Designing an antibody against a dinitrogenase cofactor biosynthesis domain

How can an antibody grip a surface that mixes greasy methionine and phenylalanine side chains with acidic ones? It has to cover the nonpolar parts while leaving the charges near water or a suitable partner. The target here is a bacterial dinitrogenase iron-molybdenum cofactor biosynthesis domain-containing protein.

Target sequence: MFKSLFIIMAPDGDPSKHRATITTDKAEVTAVFIEMMNFDQAVDVAKDMVQKQGVQSVYLCAGFTHQAVARIASAVGGRAAVQVARGDVPSTMLAGEILTKEGWFEEEG

Starting antibody Fv: VH: EVQLVQSGAEVKKPGESLKISCKGSGYKFRYLAVGWVRQMPGKGLEWMGFILIDDSDTNYAPSFQGQVTISADKSISTAYLQWSSLKASDTAMYYCARAREFNFILQIRSWGQGTLVTVSS VL: DIQMTQSPSSLSASVGDRVTITCRASQSIRSFLAWYQQKPGKAPKLLIYAADSLKSGVPSRFSGSGSGTDFTLTISSLQPEDFATYYCQQSYSLSLTFGQGTKVEIK

This is the structural model for those sequences.
């Protein structure tokens, strides 16, 4: 069984509430939302899933900084692969427009 | 809403060092970016650069690279702007700006009250 | 660097007038444009983001339009509190840049 973890962000993400697992005979993927830019949550989720759930590969969404990727890679200590998605410029800019219109950059007050 | 509170006005002489501060409150400040904006007397707004508070990753506008230091202490929710040797041309109002960053997109949403820096003989 | 050019640099208007300020970018910035209002001695205040999205709490007499290189801020009926300097600002690049400002004065 190949077990993978996908960590994604939303302004209202809560890793204790916003997760889902999809399973086949050969693979299991768990998707988990963290609060946008809250990399402490990402480190905790990755460590826990690798240590307690046997996750073998961690995929990080495009919002993860290089320093955040390094923190997660260090935290799992080579026990799981750590990879990050990067988009090309046209897609990055289009996604930025969409997220701006959806209020992802707004302050909650 | 999280407020940004800047340190008070400064009167300095050329050649002196200075470090001004921008303190966030009420929100998880460490997960945000803080930018700095200069406004020279009677002039417009100039972007100086920003810092991601949590990891201290900085990005300077080209004309300010090497001219100032942007830093942060996430343990006290504070960002800093610093000069090693002030010039008379550094006389300006300096604003900090609270921003969010995601996937190479940075957007300012709120501002501190400003710190007036006067550099004169 | 992306240059932002505002027009006009200043204007005089009366209460109740319709005011239009334009902003031109030196290259396409898609919709990554914000408008700010600044009064003397005060920090800038965000009015419009994403070219046409009104910031919460900003009066509906303010509106923004445009995409690409040409953008417009409109005040449909100028009020006494609207006499200020207005700035556009692009966020297409991490090297943010502002327009030079447009001062709206009482006639």
């Amino acid at each position: 069984m190949f077990k993978s973890l996908f960590i994604i962000m939303a302004p209202d993400g809560d890793p204790s509430k916003h997760r889902a697992t999809i399973t086949t005979d050969k693979a299991e993927v768990t998707a988990v939302f963290i609060e946008m830019m809250n990399f402490d949550q990402a480190v905790d989720v990755a460590k826990d899933m690798v240590q307690k759930q046997g996750v073998q590969s961690v995929y990080l969404c495009a919002g993860f900084t290089h320093q955040a990727v390094a923190r997660i890679a260090s935290a799992v200590g080579g026990r799981a692969a750590v990879q990050v998605a990067r988009g090309d410029v046209p897609s990055t800019m289009l996604a930025g427009e969409i997220l701006t219109k959806e209020g992802w950059f707004e302050e909650e007050g | 809403e999280v407020q940004l509170v800047q340190s008070g006005a400064e009167v300095k002489k050329p050649g002196e060092s200075l470090k001004i501060s921008c303190k966030g409150s009420g929100y998880k400040f460490r997960y945000l970016a803080v930018g700095w904006v200069r406004q020279m007397p009677g002039k417009g707004l100039e972007w100086m650069g920003f810092i991601l508070i949590d990891d201290s990753d900085t990005n300077y506008a080209p004309s300010f690279q090497g001219q100032v230091t942007i830093s942060a202490d996430k343990s006290i929710s504070t960002a800093y702007l610093q000069w090693s040797s002030l010039k008379a041309s550094d006389t300006a109002m300096y604003y900090c700006a609270r921003a969010r960053e995601f996937n190479f997109i940075l957007q300012i949403r709120s501002w501190g009250q400003g710190t007036l820096v006067t550099v004169s003989s | 660097d992306i240059q932002m050019t505002q027009s006009p640099s200043s204007l005089s208007a009366s209460v109740g007038d319709r005011v239009t300020i334009t902003c031109r970018a030196s290259q396409s910035i898609r919709s990554f444009l914000a408008w700010y209002q600044q009064k003397p001695g005060k920090a800038p205040k965000l009015l419009i983001y994403a070219a046409d999205s009104l910031k919460s709490g900003v009066p509906s007499r303010f509106s923004g339009s445009g995409s690409g290189t040409d953008f417009t801020l409109t005040i449909s009926s100028l009020q006494p509190e609207d006499f200020a300097t207005y700035y556009c600002q692009q966020s297409y690049s991490l090297s943010l840049t502002f327009g030079q400002g447009t001062k709206v004065e009482i006639k």

All structures and binding outcomes below come from computer prediction, with nothing measured. Numbering runs sequentially along each chain. Each variant is compared with the baseline, the best design up to that point.

1. What happens with heavy-chain Asp55Asn and Arg98Tyr plus light-chain Arg30Val? A large loss is predicted, with no reliable placement of the antibody. In the baseline, Asp55 rests on target Gln67, while the arginines form salt bridges with target Glu107 and Glu97, respectively. Removing both positive charges may be costly on this acidic surface.

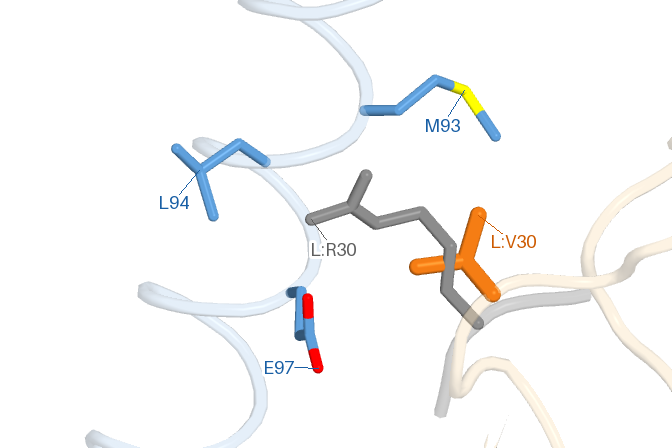
Light-chain Arg30Val near target Met93, Leu94 and Glu97, with the old side chain gray, the new one orange and the target blue. Throughout, dashed lines are the polar contacts of just the one model drawn; a bond that most other predictions lack is treated as absent in the text.

2. How do heavy-chain Phe102Tyr and Ile105Val fare? They bring a steep predicted loss and an uncertain binding mode. In the baseline's CDR-H3 loop, Phe102 nestles among target Met9, Met36, Gly63, Leu99 and Phe105, and Ile105 lies against target Met93 and Phe105. Either the added hydroxyl or the shorter valine could disturb this nonpolar patch.

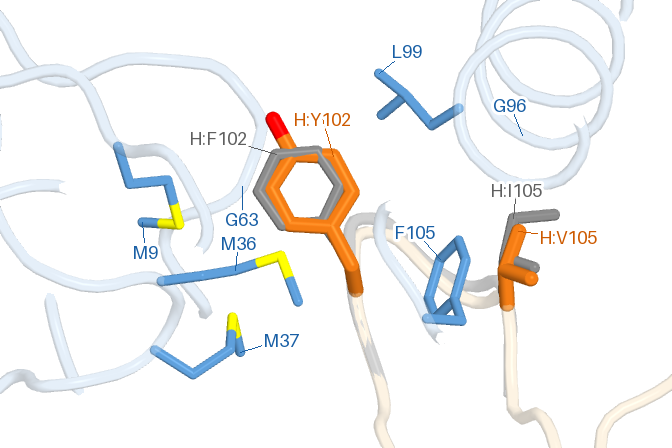
Heavy-chain Phe102Tyr and Ile105Val beside target Met9, Met36, Leu99 and Phe105.

3. What about heavy-chain Arg30Gln with light-chain Tyr92Lys? Predicted binding holds level, and the baseline stays. Gln30 replaces a salt bridge to target Asp40 with a hydrogen bond, and Lys92 leans on target Met93 as the tyrosine does. Both positions appear tolerant.

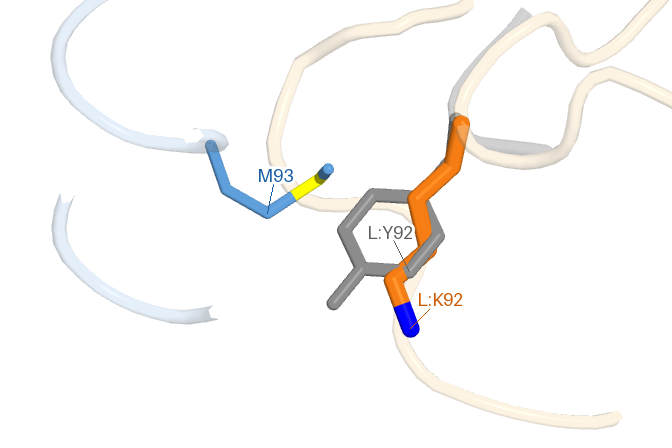
Light-chain Tyr92Lys beside target Met93.

4. What comes of heavy-chain Asp55Phe and Arg100Met with light-chain Tyr49Phe? The predicted loss is large, and the complex cannot be modelled with confidence. In the baseline, Asp55 meets target Gln67, Tyr49 covers target Thr100 and Glu106, and Arg100 lies on target Phe105 while hydrogen bonding to the Glu106 backbone. All three substitutions remove polar groups, but their costs cannot be separated.

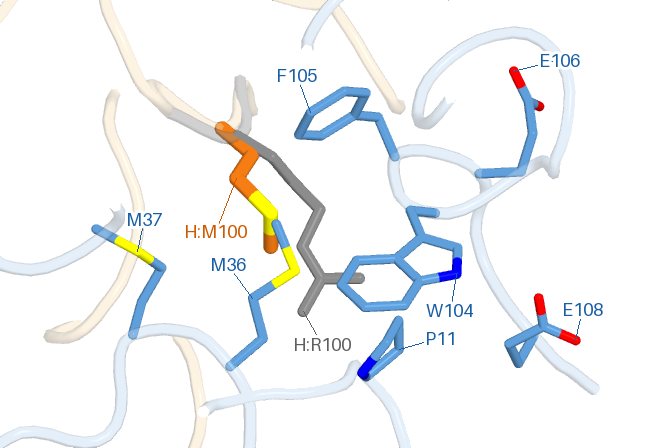
Heavy-chain Arg100Met near target Trp104, Phe105 and Glu106.

5. How does heavy-chain Asp55Glu do alongside light-chain Ser53Ile? The pair gives a predicted gain and becomes the baseline. The longer Glu55 keeps target Gln67, reaches Phe39 and hydrogen bonds to Thr65. Ile53 settles against target Lys101, where serine has no lasting contact. Extra reach at either position may explain the gain.

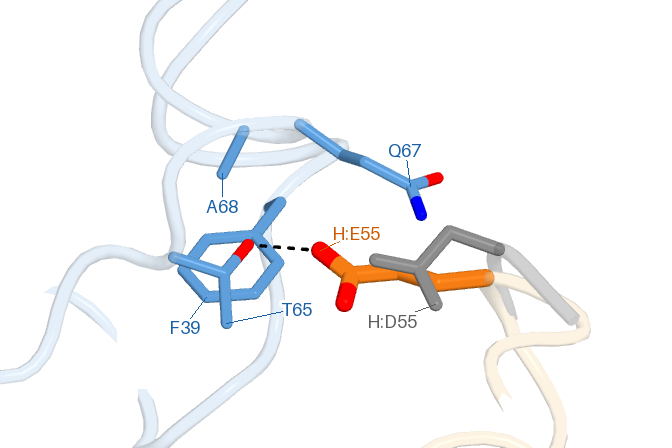
Heavy-chain Asp55Glu with target Phe39, Thr65 and Gln67.

6. What follows from heavy-chain Tyr31Arg and light-chain Phe32Leu? A predicted loss follows. Tyr31 lies on target Met37 and Asn38, hydrogen bonding to the latter, whereas Arg31 only grazes Met37 and Phe39. Leu32 merely brushes the target helix at Met93, Gly96 and Glu97, which phenylalanine covers. Looser packing is a plausible cause.

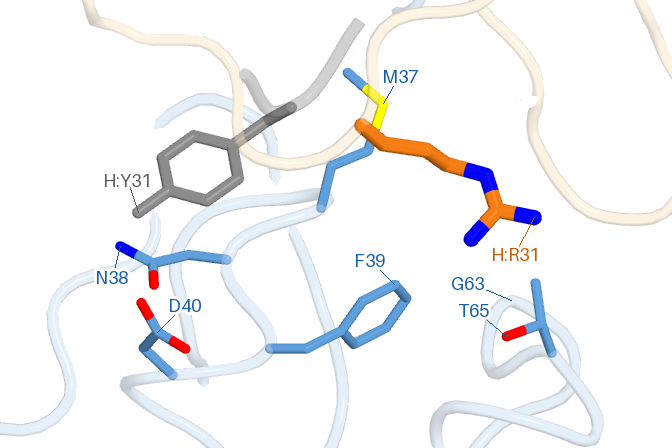
Heavy-chain Tyr31Arg near target Met37, Asn38 and Phe39.

7. And if heavy-chain Tyr31Arg is paired with heavy-chain Arg109Leu? The predicted loss is large. Here Arg31 preserves the tyrosine's contacts, but Leu109 gives up arginine's salt bridge to target Glu106 and its hydrogen bond to the target's Phe105 backbone. Leucine seems a poor match for this acidic tail, though it is not tested alone.

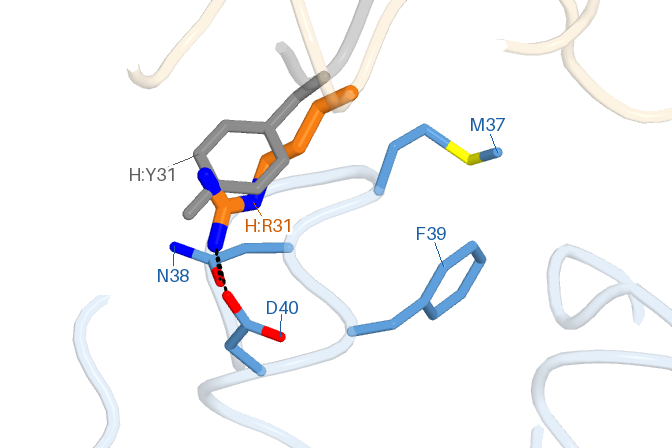
Heavy-chain Tyr31Arg with target Met37, Asn38 and Asp40.

8. What do heavy-chain Tyr27Phe and Phe102Leu do? Modelled binding suffers a heavy loss, leaving no trustworthy structure. Phe27 lacks the hydroxyl that bonds to target Glu35 in the baseline, and leucine may fill the pocket around target Met9, Met36 and Phe105 less well than a ring.

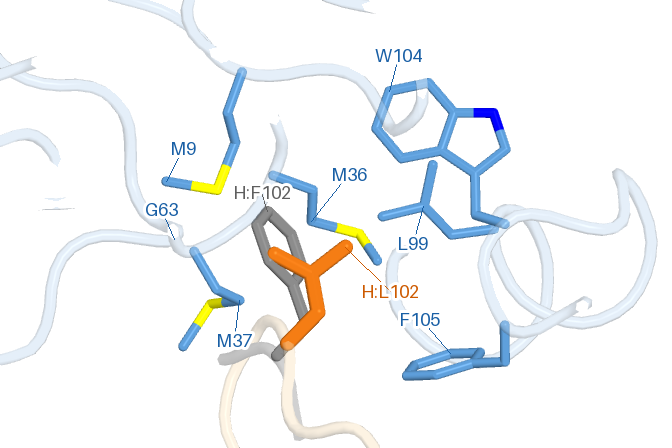
Heavy-chain Phe102Leu among target Met9, Met36, Leu99 and Phe105.

9. How about heavy-chain Glu55Leu with light-chain Arg30Lys and Phe32Ser? These produce a large predicted loss, and the antibody's position is unresolved. Leucine cannot make Glu55's hydrogen bond to target Thr65. Lysine keeps the charge that pairs with target Glu97 but shortens its reach, and serine offers little to cover target Met93 and Gly96. Any of these could contribute.

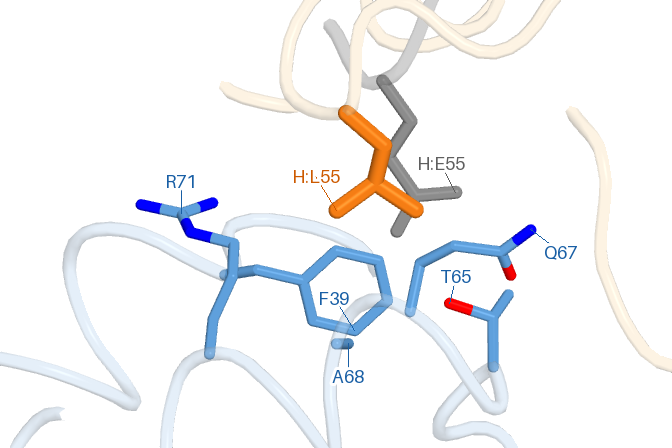
Heavy-chain Glu55Leu near target Phe39, Thr65 and Gln67.

10. What is the effect of heavy-chain Arg100Lys and light-chain Ser91Asn? Little changes in the prediction, so neither is kept. Lys100 retains arginine's contact with target Phe105 and its hydrogen bond to the Glu106 backbone, suggesting that either long, positive side chain serves. Light-chain position 91 makes no consistent contact before or after.

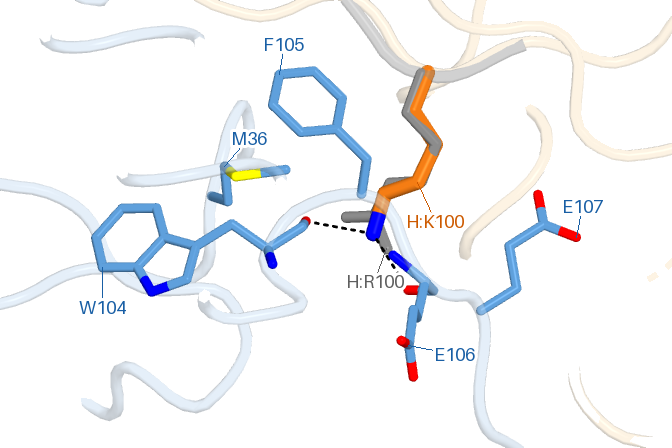
Heavy-chain Arg100Lys with target Phe105, Glu106 and Glu107.

11. Where do heavy-chain Tyr31Phe and light-chain Tyr49Ile lead? They end in a predicted tie, and the baseline stands. Phe31 still covers target Met37 and Asn38 without the hydrogen bond, and Ile49 only skims target Thr100 and Glu106, where tyrosine sits closely. Neither tyrosine looks essential.

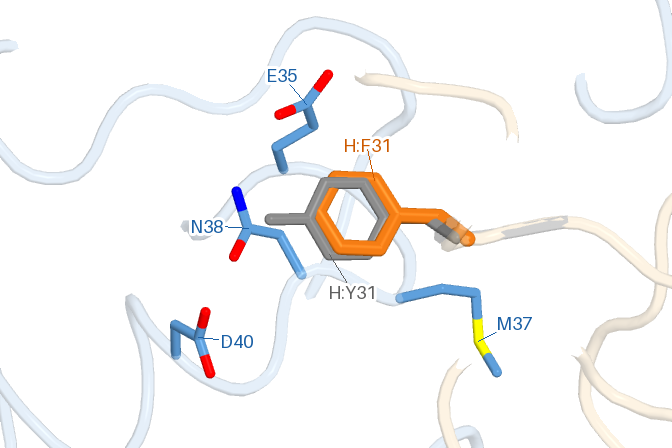
Heavy-chain Tyr31Phe beside target Met37 and Asn38.

12. What if heavy-chain Tyr31Phe comes with light-chain Ile53Leu and Tyr92Phe? Again there is no clear predicted change, and nothing is adopted. Phe31 stays on target Met37 and Asn38, Leu53 on target Lys101, and Phe92 on target Met93. Packing appears to matter more here than the hydroxyls.

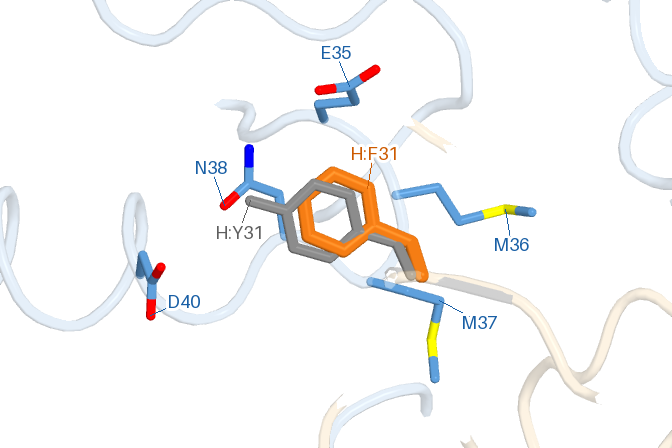
Heavy-chain Tyr31Phe with target Glu35, Met37 and Asn38.

13. How do heavy-chain Glu101Trp and light-chain Phe32Lys turn out? The result is a severe predicted loss, with no dependable arrangement of the complex. Glu101 has only glancing contact with target Met37 and Phe105, and tryptophan may be too bulky there. Lys32 could instead be at fault, bringing charge where phenylalanine covers target Met93 and Gly96, even with Glu97 nearby.

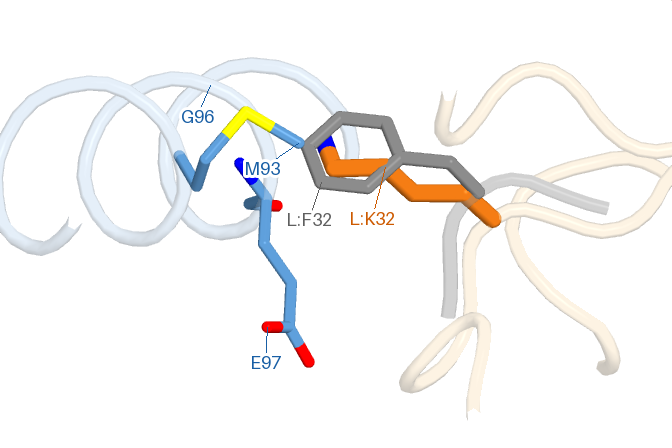
Light-chain Phe32Lys near target Met93, Gly96 and Glu97.

14. What happens when heavy-chain Arg100Lys and Phe102Tyr join light-chain Phe32Leu? A gain is predicted, and all three enter the baseline. Lys100 adds a hydrogen bond to the target's Trp104 backbone, Tyr102 occupies the same pocket as phenylalanine, and Leu32 keeps only target Glu97. Each has appeared in a level or losing variant, and the contacts do not fully explain the gain. Since tyrosine fits here, suspicion for variant 2 shifts toward heavy-chain Ile105Val.

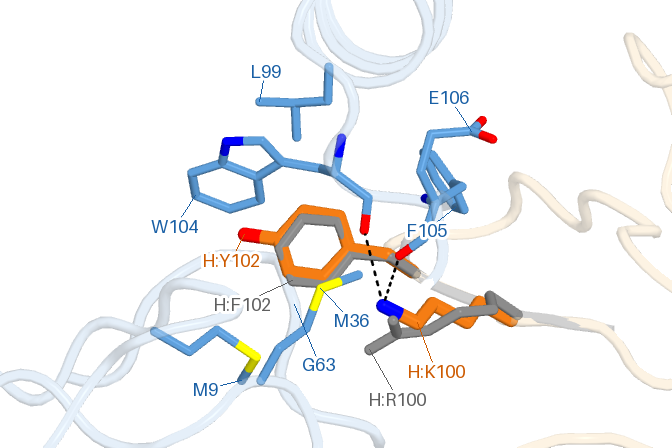
Heavy-chain Phe102Tyr and Arg100Lys with target Met9, Met36, Trp104, Phe105 and Glu106.

15. What about heavy-chain Tyr31Arg with heavy-chain Glu55Asp? The computed loss is large. Arg31 forms a salt bridge with target Glu35 but leaves Met37, and heavy-chain Tyr27 loses its own bond to Glu35. The shorter Asp55 keeps target Gln67 but no longer reaches Thr65. The new salt bridge apparently cannot make up for these changes.

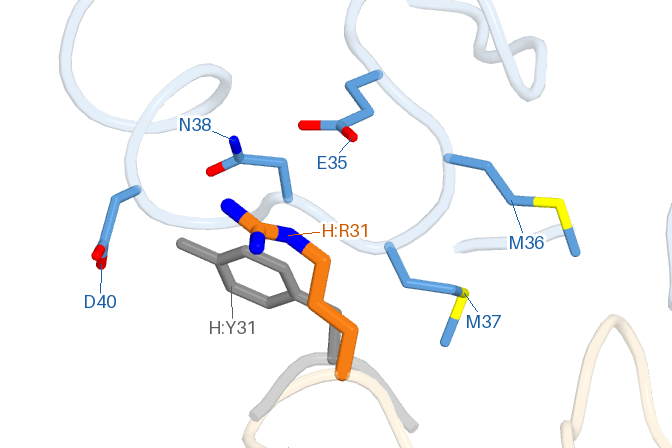
Heavy-chain Tyr31Arg near target Glu35, Met37 and Asn38.

16. How do heavy-chain Lys28Pro and Asp57Gly compare? They show a predicted loss. Proline forfeits lysine's salt bridge to target Glu35, and the neighboring heavy-chain Tyr27 also loses its bond there. Glycine gives up only a faint contact with target Gln67, so the release of Glu35 is the likelier cause.

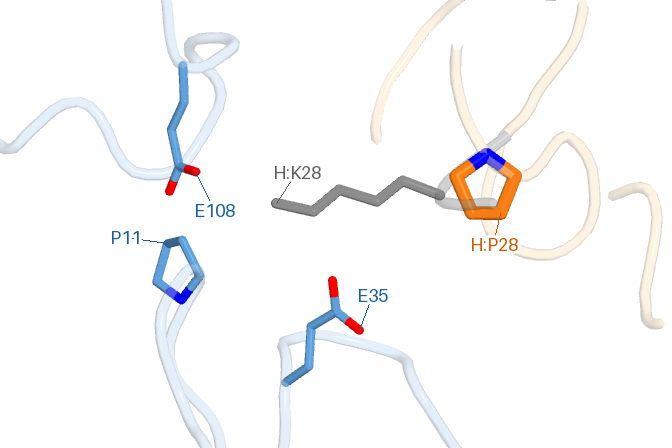
Heavy-chain Lys28Pro near target Glu35 and Glu108.

17. What results from heavy-chain Glu55Phe and Asn103Asp? Predicted binding takes a large loss. Phe55 spreads over target Phe39, Gln67, Ala68 and Arg71 but lacks glutamate's hydrogen bond to Thr65. Asp103 stays on target Ala62, placing a negative charge beside a nonpolar residue. Either change could outweigh the broader packing.

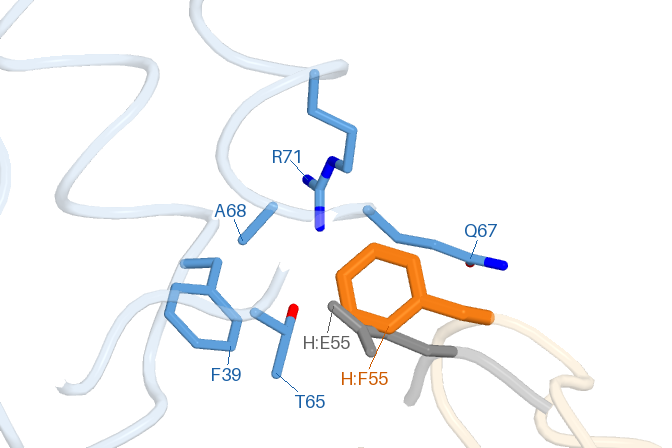
Heavy-chain Glu55Phe with target Phe39, Gln67, Ala68 and Arg71.

18. What do heavy-chain Glu101Tyr and Phe104Lys bring? They yield a predicted gain and are carried forward. Tyr101 rests on target Met37 and Lys104 on target Thr92, both firming up marginal contacts. Removing an acid and adding a base may also suit the negatively charged target, though neither substitution is isolated.

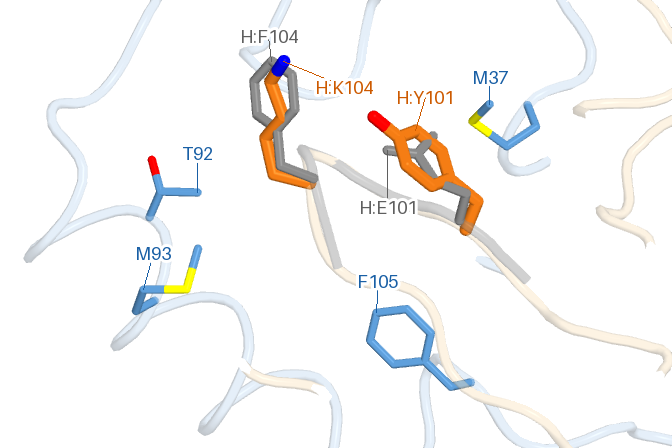
Heavy-chain Glu101Tyr and Phe104Lys with target Met37 and Thr92.

Variant 18 is the best design overall, with a confidently modelled interface and a large predicted gain over the start. It carries heavy-chain Asp55Glu, Arg100Lys, Glu101Tyr, Phe102Tyr and Phe104Lys, plus light-chain Phe32Leu and Ser53Ile.

Final antibody Fv: VH: EVQLVQSGAEVKKPGESLKISCKGSGYKFRYLAVGWVRQMPGKGLEWMGFILIDESDTNYAPSFQGQVTISADKSISTAYLQWSSLKASDTAMYYCARAKYYNKILQIRSWGQGTLVTVSS VL: DIQMTQSPSSLSASVGDRVTITCRASQSIRSLLAWYQQKPGKAPKLLIYAADILKSGVPSRFSGSGSGTDFTLTISSLQPEDFATYYCQQSYSLSLTFGQGTKVEIK

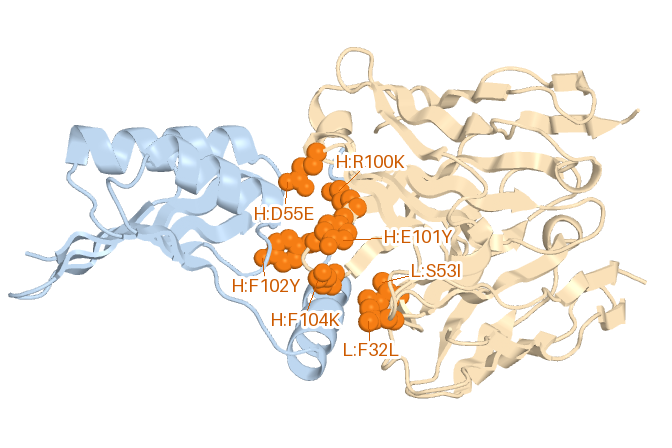
The final complex, with the target pale blue, the antibody pale orange and side chains that differ from the start as orange spheres.

So what does this target want? The predictions favor a nonpolar center, with an aromatic ring at heavy-chain 102 in the target's Met9, Met36 and Phe105 pocket, and isoleucine at heavy-chain 105 against target Met93. They also favor rings at heavy-chain 31 and 101 over target Met37, glutamate at heavy-chain 55 to reach target Thr65, and a nonpolar residue at light-chain 53 against target Lys101.

Around this center, the favored designs meet acids with positive charges: heavy-chain Lys28, Arg98 and Arg109 pair with target Glu35, Glu107 and Glu106, respectively, and light-chain Arg30 with target Glu97. Lysine or arginine at heavy-chain 100 bonds to the target's backbone.

The predictions argue against removing those charges, shrinking heavy-chain 102 or 105, placing arginine at heavy-chain 31 or a greasy side chain at heavy-chain 55, and making light-chain 32 polar. Because substitutions always come in groups, each of these preferences remains an inference.